Student: The target is the transcription termination/antitermination NusG family protein from Massilicoli timonensis.

Target sequence: MNWYILYCLKWKMDKLVKQLNQHDGIDAFVPQLEYYRRDIDGYAYKPLFANYVFVKASIDQRSFDLLLSHMIEVRDDIIAQLKYEEVSALREEEVRLLEQLLDDSHVLRMSKAVLKENRAKVYEGPLKRFEKNIKKVDKHNRLAYLDIAFMNREIQAGLVITG

Starting minibinder: MDKLIIKVLKEFAEIMMNPEKYNDEAVEKKEAEFPEKIKDKTPEEVDAYVAKLRELAKEAEEKRKKQ

Structure prediction before any mutation:
């Protein structure tokens, strides 16, 4: 399974994702972050990585580029494809990290924790396996700051302290 | 083409092709600037600006490869 990353403007992303997913062996998606909005006291979703369309595909880079070239309705909406030295834009460890953080719908869900001995003990959600990586918690915004980087950016994820 | 919009596009292309230099806040700010600048443009004008952005992104990619 190969991973590709396409850079696309926000208002073009839905059409690109839809058309990519019409092809067998293609799983295109925009990773989502579930986050807390204090102004509505509720939860919402936004892209985890702005303007990035992620593509899981069984075909190689040459075949993928050929596929894109034939998608005449959307090919001009692709601003760039991220490639590192003619290989995948993601290292193997970055792929594993995304697979552990995202659910089957490609969402980084809110996690739930209790405070125990001044540490967050996560009992529900994707951060359960990442308790030791929680660097800071913002209780008001229900947000955890992790000491894990992805694409040179520190990861932030939803975390609510209950009980 | 509007000089201010082209400036925004150049900055956007720099950010997208150098992800290690910029955080999410810088990306979000630039992403908000472009739609605001083009909100009163025709679809044809918008397409022209997007084509320019692709051109600028390719130039930025080639520049990065030569460093």
């Amino acid at each position: 399974m190969n991973w590709y990353i396409l850079y696309c403007l926000k208002w073009k992303m839905d059409k690109l994702v839809k058309q990519l997913n019409q092809h067998d062996g293609i799983d295109a998606f925009v990773p989502q972050l579930e986050y807390y909005r204090r102004d509505i006291d509720g939860y919402a979703y936004k892209p985890l990585f702005a303007n990035y369309v992620f593509v899981k595909a069984s075909i190689d880079q040459r075949s993928f580029d050929l596929l894109l070239s034939h998608m005449i309705e959307v090919r001009d909406d692709i601003i760039a494809q991220l490639k590192y030295e003619e290989v995948s834009a993601l290292r193997e460890e970055e792929v594993r990290l995304l697979e552990q953080l995202l659910d089957d719908s490609h969402v980084l869900r809110m996690s739930k924790a209790v405070l125990k001995e001044n540490r967050a003990k996560v009992y529900e959600g994707p951060l359960k396996r990442f308790e030791k990586n929680i660097k800071k918690v913002d209780k008001h915004n229900r947000l955890a700051y992790l000491d894990i980087a992805f694409m040179n950016r520190e990861i932030q994820a939803g975390l609510v302290i209950t009980g | 083409m509007d000089k201010l919009i082209i400036k925004v596009l150049k900055e956007f292309a720099e950010i997208m092709m150098n992800p290690e230099k910029y955080n999410d806040e810088a990306v979000e700010k630039k992403e908000a600037e472009f739609p605001e600048k083009i909100k009163d443009k025709t679809p044809e004008e918008v397409d022209a600006y997007v084509a320019k952005l692709r051109e600028l992104a390719k130039e930025a990619e080639e520049k990065r490869k030569k460093q």

All structures and outcomes here come from computation, not measurement.

The first trial changes the binder's Glu28 to Leu. What does that glutamate touch?

Tutor: It sits in the binder's second helix and has no steady contact with the target. Predicted binding is about the same with leucine, although the variant has no reliable pose from which to read contacts. The starting design remains the reference, the best so far against which each trial is compared.

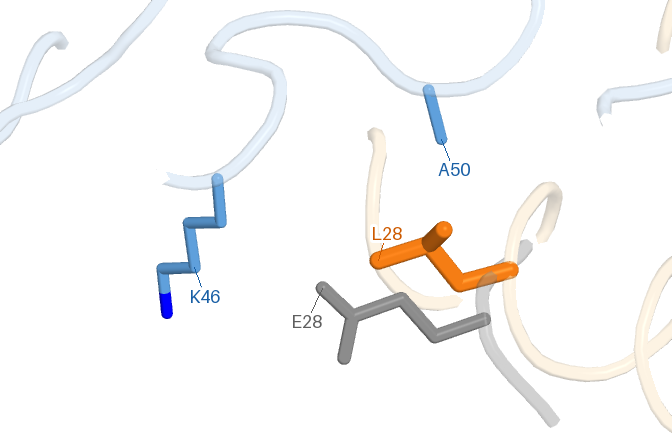
Glu28 to Leu near the target's Lys46 and Ala50, with the old side chain in gray, the new one in orange and target residues in blue. In every panel, a dashed line is a polar contact in that particular model; the text goes by what most predictions agree on, which may be fewer bonds.

Student: What about Arg54 to Gln?

Tutor: Arg54, in the third helix, hydrogen bonds to the backbone of the target's Asp76 and lies against Asp76 and Ile79. The variant is a poorer predicted binder, with an uncertain pose. Glutamine is shorter and uncharged, so it may lack both the reach and the attraction that suit arginine to this acidic spot.

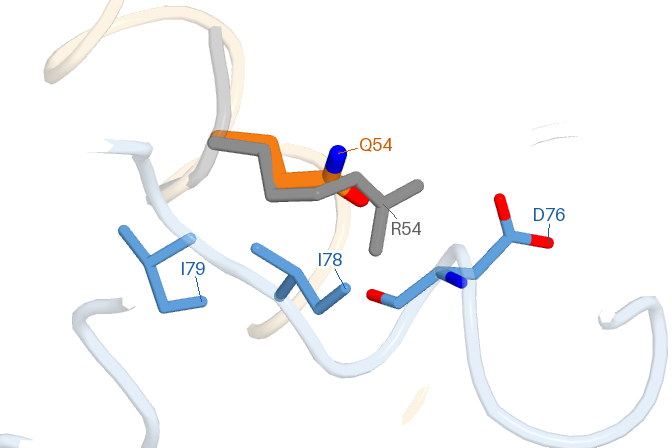
Arg54 to Gln, laid onto the reference's pose beside the target's Asp76, Ile78 and Ile79.

Student: How does Met16 to Val fare?

Tutor: Met16, in the first helix, rests on the target's Tyr7 and Ile79. The prediction hardly moves, so methionine stays. Valine keeps the Tyr7 contact but no longer reaches Ile79, which suggests that a smaller hydrophobic side chain can be enough here.

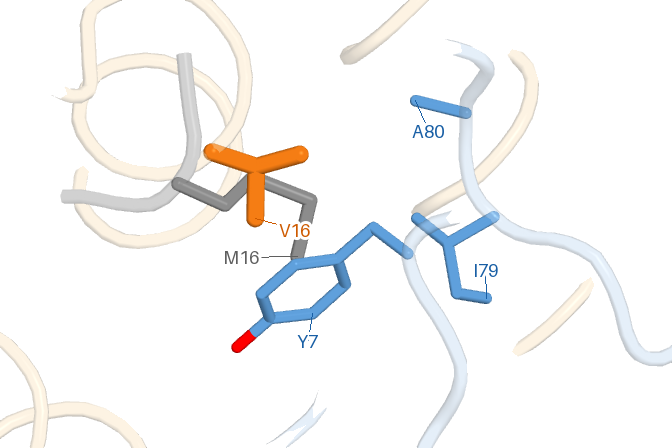
Met16 to Val with the target's Tyr7, Ile79 and Ala80.

Student: What happens with Asp24 to Tyr and Leu53 to Lys together?

Tutor: Asp24, in the second helix, forms a salt bridge with the target's Arg153. Leu53, in the third, packs against the target's Leu9 and Ile79. The pair comes out behind in the prediction, and its placement is uncertain. Tyrosine gives up the salt bridge and lysine brings charge to a hydrophobic patch. Either could be responsible, and this trial cannot separate them.

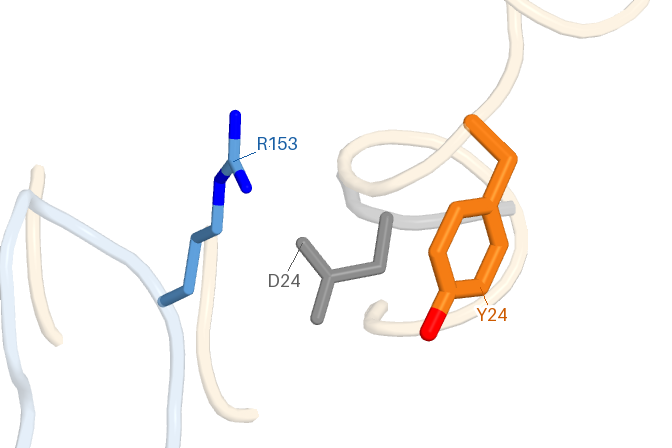
Asp24 to Tyr, laid onto the reference's pose near the target's Arg153.

Student: And Glu20 to Asp with Glu31 to Asp?

Tutor: Glu20, in the loop after the first helix, touches the target's Asn152 and hydrogen bonds to it through its own backbone. Glu31, in the second helix, lies against the target's Lys10. Shortening both leaves predicted binding about level, and neither edit is kept. Asp20 still touches Asn152 but loses the hydrogen bond, while Asp31 stays on Lys10 and gains one to the target's Asn51. The loss and gain may offset each other.

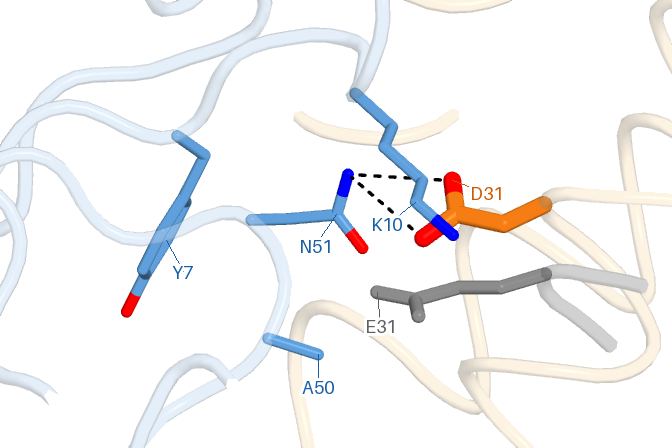
Glu31 to Asp with the target's Tyr7, Lys10, Ala50 and Asn51.

Student: What does Glu28 to Gln do?

Tutor: Glu28 has no lasting partner on the target, and the variant comes out roughly even with the reference. Glutamine finds no partner either. Elsewhere the binder's Arg64 meets the target's Tyr84, without evident benefit. With leucine also making little difference, position 28 seems to matter little, and it stays glutamate.

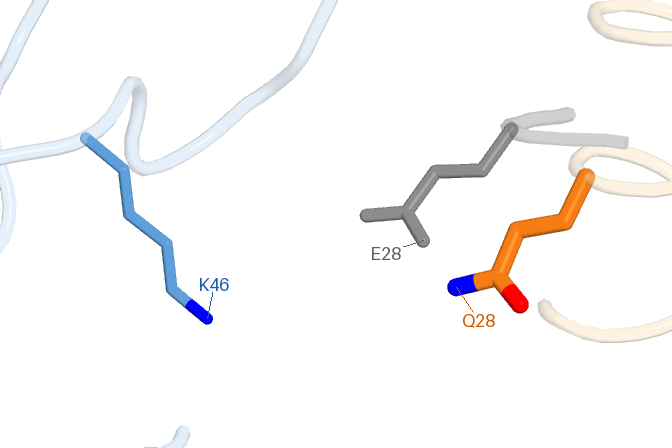
Glu28 to Gln near the target's Lys46.

Student: How about Lys7 to Glu with Asp24 to Asn?

Tutor: Lys7, in the first helix, makes no steady target contact, and Asp24 has its salt bridge to the target's Arg153. Together the edits are predicted to strengthen binding, and both enter the reference. Glu7 remains off the interface. Asn24 hydrogen bonds to Arg153 and to the backbone of the target's Leu48. Unlike a carboxylate, an amide can donate hydrogen bonds as well as accept them, which suits an exposed loop backbone. That makes Asn24 the likelier cause, though neither edit is tested alone.

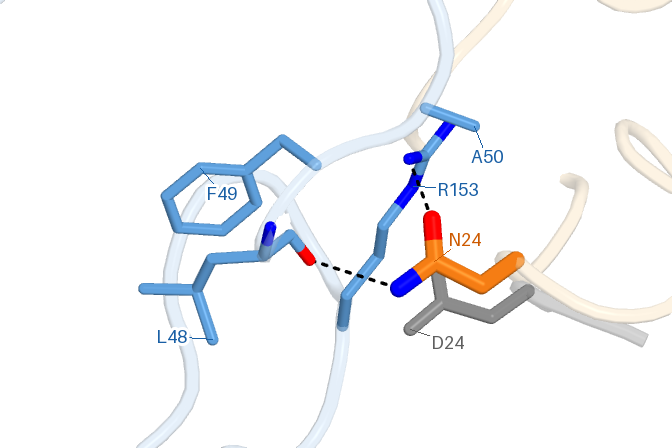
Asp24 to Asn with the target's Leu48, Phe49, Ala50 and Arg153.

Student: What comes of Glu31 to Ser with Pro35 to Ile?

Tutor: In this reference, Glu31 touches the target's Lys10 and hydrogen bonds to Asn51. Pro35, a turn further along the second helix, sits against the target's Trp11. There is no clear change in predicted binding, so the reference stands. Ser31 only grazes Asn51, and Ile35 keeps the Trp11 contact. The binder's Asn24 adds contacts with the target's Phe49 and Ala50, and the binder's Val27 meets Asn51, perhaps making up for what serine loses.

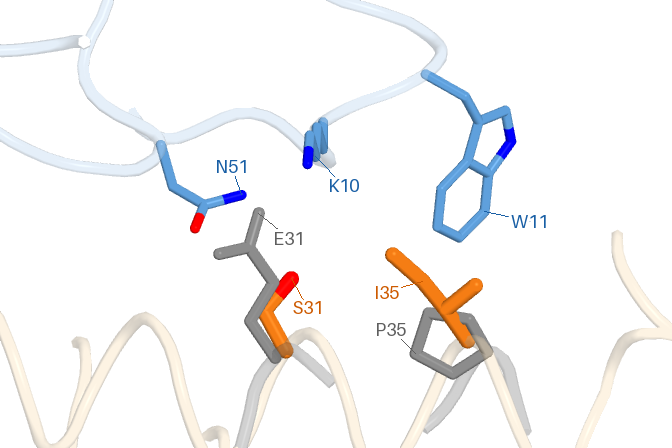
Glu31 to Ser and Pro35 to Ile with the target's Lys10, Trp11 and Asn51.

Student: And Pro35 to Ala on its own?

Tutor: Here the proline resting on the target's Trp11 is the only residue replaced. The variant is a far better predicted binder and becomes the reference. Alanine also touches Trp11, while the binder's Asn24 now packs against the target's Phe49 and Ala50 and hydrogen bonds to the Ala50 backbone. Proline disrupts a helix and alanine favors one, so the second helix may sit better on the target. Isoleucine also removes the proline without a net gain, but it is bulkier, less suited to a helix, and accompanied by Ser31.

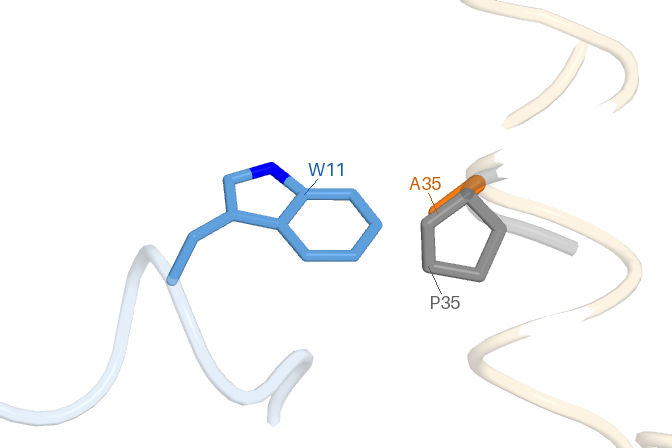
Pro35 to Ala beside the target's Trp11.

Student: What is the effect of Glu20 to Gly?

Tutor: The loop glutamate leans on the target's Asn152. Removing its side chain leaves the prediction essentially unchanged, and the edit is not kept. Glycine just brushes the target's Met151 and Asn152, so the glutamate's contact probably contributes little.

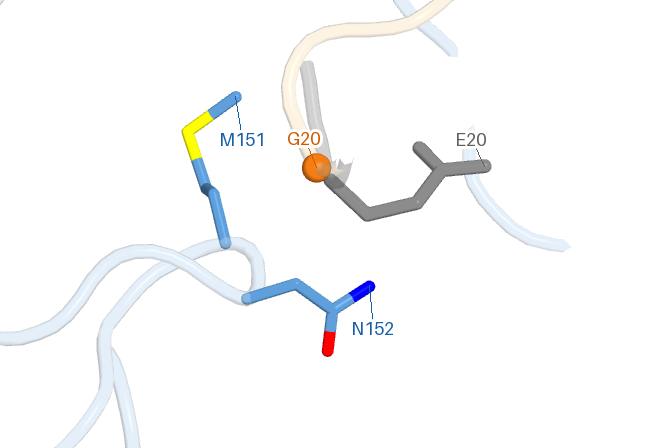
Glu20 to Gly near the target's Met151 and Asn152.

Student: What about Met16 to Arg?

Tutor: Met16 covers the target's Tyr7 and Ile79. Arginine is predicted to weaken binding sharply, and no dependable pose emerges. Since valine is tolerated, the likely trouble is a large, charged group on a hydrophobic surface, where it would shed water with little in return.

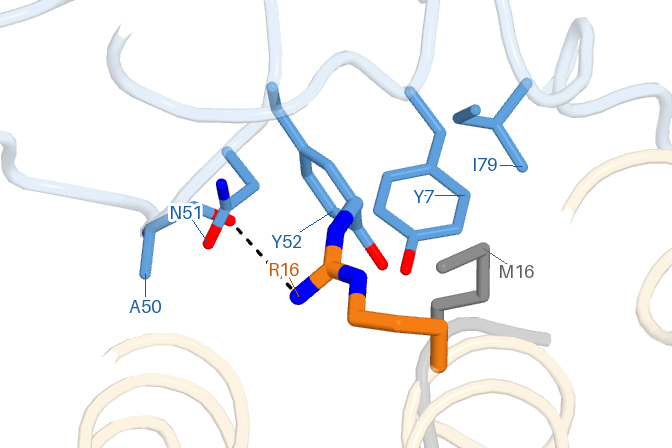
Met16 to Arg with the target's Tyr7, Ala50, Asn51, Tyr52 and Ile79.

Student: How does Leu53 to Phe turn out?

Tutor: In the current reference, Leu53 touches only the target's Ile79. Phenylalanine comes out ahead in the prediction and is carried forward. It reaches both Leu9 and Ile79, and the binder's Asn24 gains a hydrogen bond to the backbone of the target's Pro47. Some contacts lapse: the binder's Met17, Pro19 and Val50 leave the target's Ala80, Met151 and Leu9, respectively. The larger ring plausibly fills the hydrophobic patch well enough to outweigh those losses.

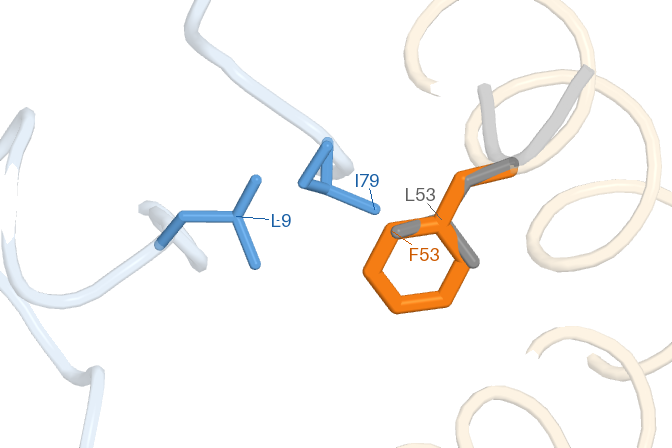
Leu53 to Phe with the target's Leu9 and Ile79.

Student: And Asn24 to Met?

Tutor: Asn24 now hydrogen bonds to the target's Arg153 and to the backbone of Pro47, Leu48 and Ala50, and it packs against Phe49 and Ala50. Methionine falls far behind in the prediction. It touches Phe49, Ala50 and Arg153, but the hydrogen bonds are gone. The binder's Val27 also leaves the target's Ala50 and Asn51, while the binder's Glu28 moves onto Ala50. Nonpolar packing apparently cannot replace an amide matched to this loop's polar groups.

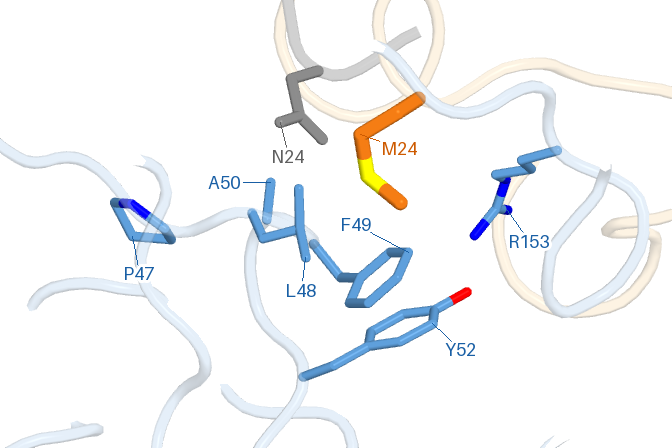
Asn24 to Met with the target's Pro47, Leu48, Phe49, Ala50, Tyr52 and Arg153.

Student: What does Phe34 to Arg do?

Tutor: Phe34, in the second helix, nestles against the target's Leu9 and Trp11. This variant is a much poorer predicted binder and cannot be placed with confidence. Arginine can stack on tryptophan, but it is probably a poor substitute for a nonpolar ring that also covers a leucine.

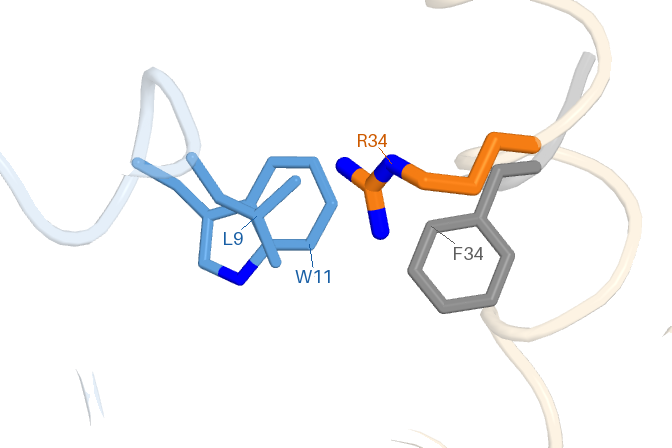
Phe34 to Arg, laid onto the reference's pose by the target's Leu9 and Trp11.

Student: What about Met16 to Glu together with Ala35 to Glu?

Tutor: Met16 now contacts the target's Tyr7, Ile79 and Ala80, and Ala35 touches Trp11. The combination is predicted to weaken binding greatly, leaving the pose unresolved. Both edits put charge against largely nonpolar surfaces. That fits the arginine result at position 16, but the blame cannot be divided between them.

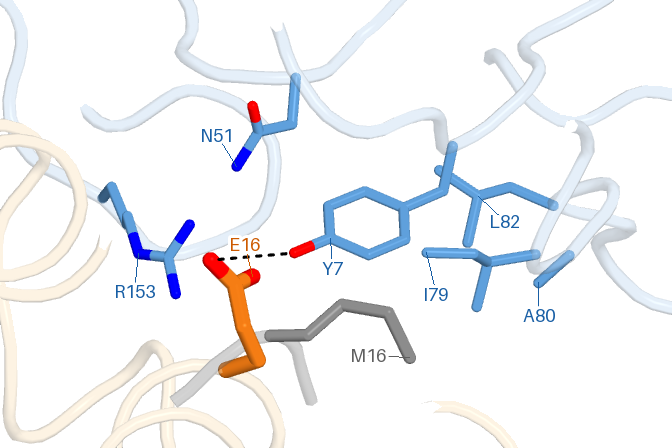
Met16 to Glu with the target's Tyr7, Asn51, Ile79, Ala80, Leu82 and Arg153.

Student: And Glu31 to Asp by itself?

Tutor: In this reference, Glu31 lies along the target's Leu9, Lys10 and Trp11, and hydrogen bonds to Asn51 and the Lys10 backbone. Aspartate comes out behind in the prediction. It keeps the hydrogen bonds and the Lys10 contact but loses Leu9 and Trp11, so glutamate's extra length probably supplies useful packing. The earlier trials with aspartate or serine here show little change, but each includes another edit and starts from a design in which Glu31 lacks that packing.

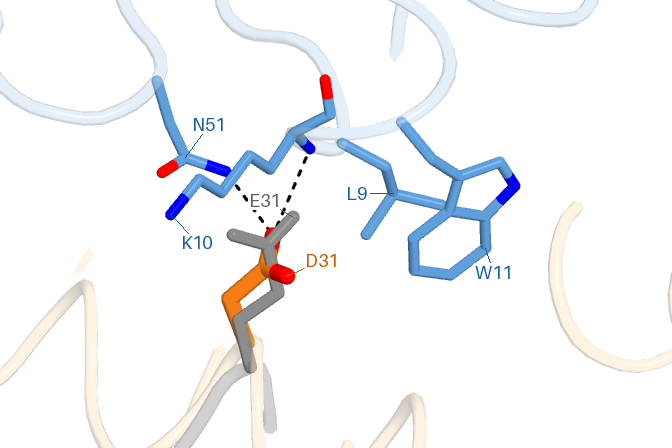
Glu31 to Asp with the target's Leu9, Lys10, Trp11 and Asn51.

Student: How does Glu20 to Leu fare?

Tutor: Glu20 still rests against the target's Asn152. Leucine makes a far poorer predicted binder. It packs on the target's Met151 and Asn152, and the binder's Glu28 picks up the target's Ala50, but Asn24 loses its hydrogen bond to the target's Pro47. As aspartate and glycine are tolerated, a bulky hydrophobic group may nudge the loop out of position. The contacts alone do not explain so large a drop.

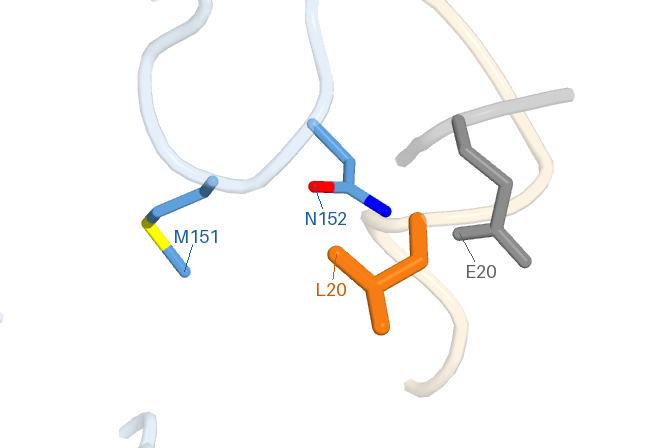
Glu20 to Leu with the target's Met151 and Asn152.

Student: Which design is best overall?

Tutor: The one carrying Lys7 to Glu, Asp24 to Asn, Pro35 to Ala and Leu53 to Phe. It is a far better predicted binder than the starting design, and its interface is modelled with confidence.

Final sequence: MDKLIIEVLKEFAEIMMNPEKYNNEAVEKKEAEFAEKIKDKTPEEVDAYVAKFRELAKEAEEKRKKQ

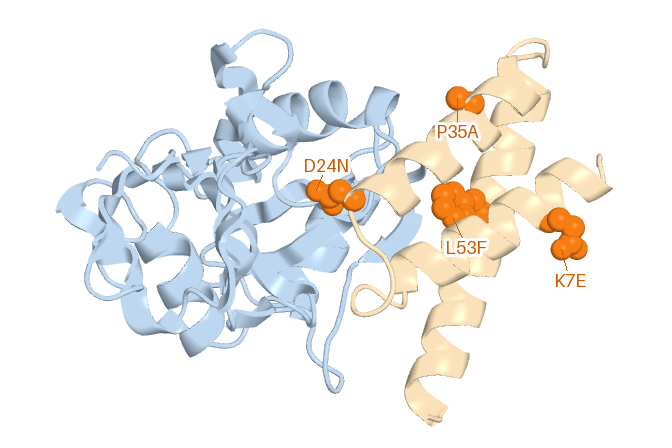
The final complex, with the target in pale blue, the binder in pale orange and the side chains that differ from the start as orange spheres.

Student: So what does this target want from a binder?

Tutor: The predictions favor hydrophobic cover over the target's Tyr7, Leu9, Trp11 and Ile79. The binder supplies it with Phe34 on Leu9 and Trp11, Phe53 on Leu9 and Ile79, and methionine, or perhaps valine, at 16. Phe12 also lies on Tyr7 and Leu9, though no trial tests it. Beside Trp11, a small, helix-forming alanine is favored at 35.

Around that patch, they favor polar side chains with the right reach. Asn24 bonds to the target's Arg153 and the loop backbone from Pro47 to Ala50. Glu31 bonds to the target's Lys10 and Asn51 while packing on Leu9 and Trp11. Arg54 forms a salt bridge with the target's Asp76 in the final model.

Position 28 appears forgiving, and 20 accepts glycine or an acidic residue. The predictions argue against charge at 16 or 34, proline at 35, leucine at 20, shortening Glu31 or Arg54, and trading the hydrogen bonds of Asn24 for hydrophobic bulk.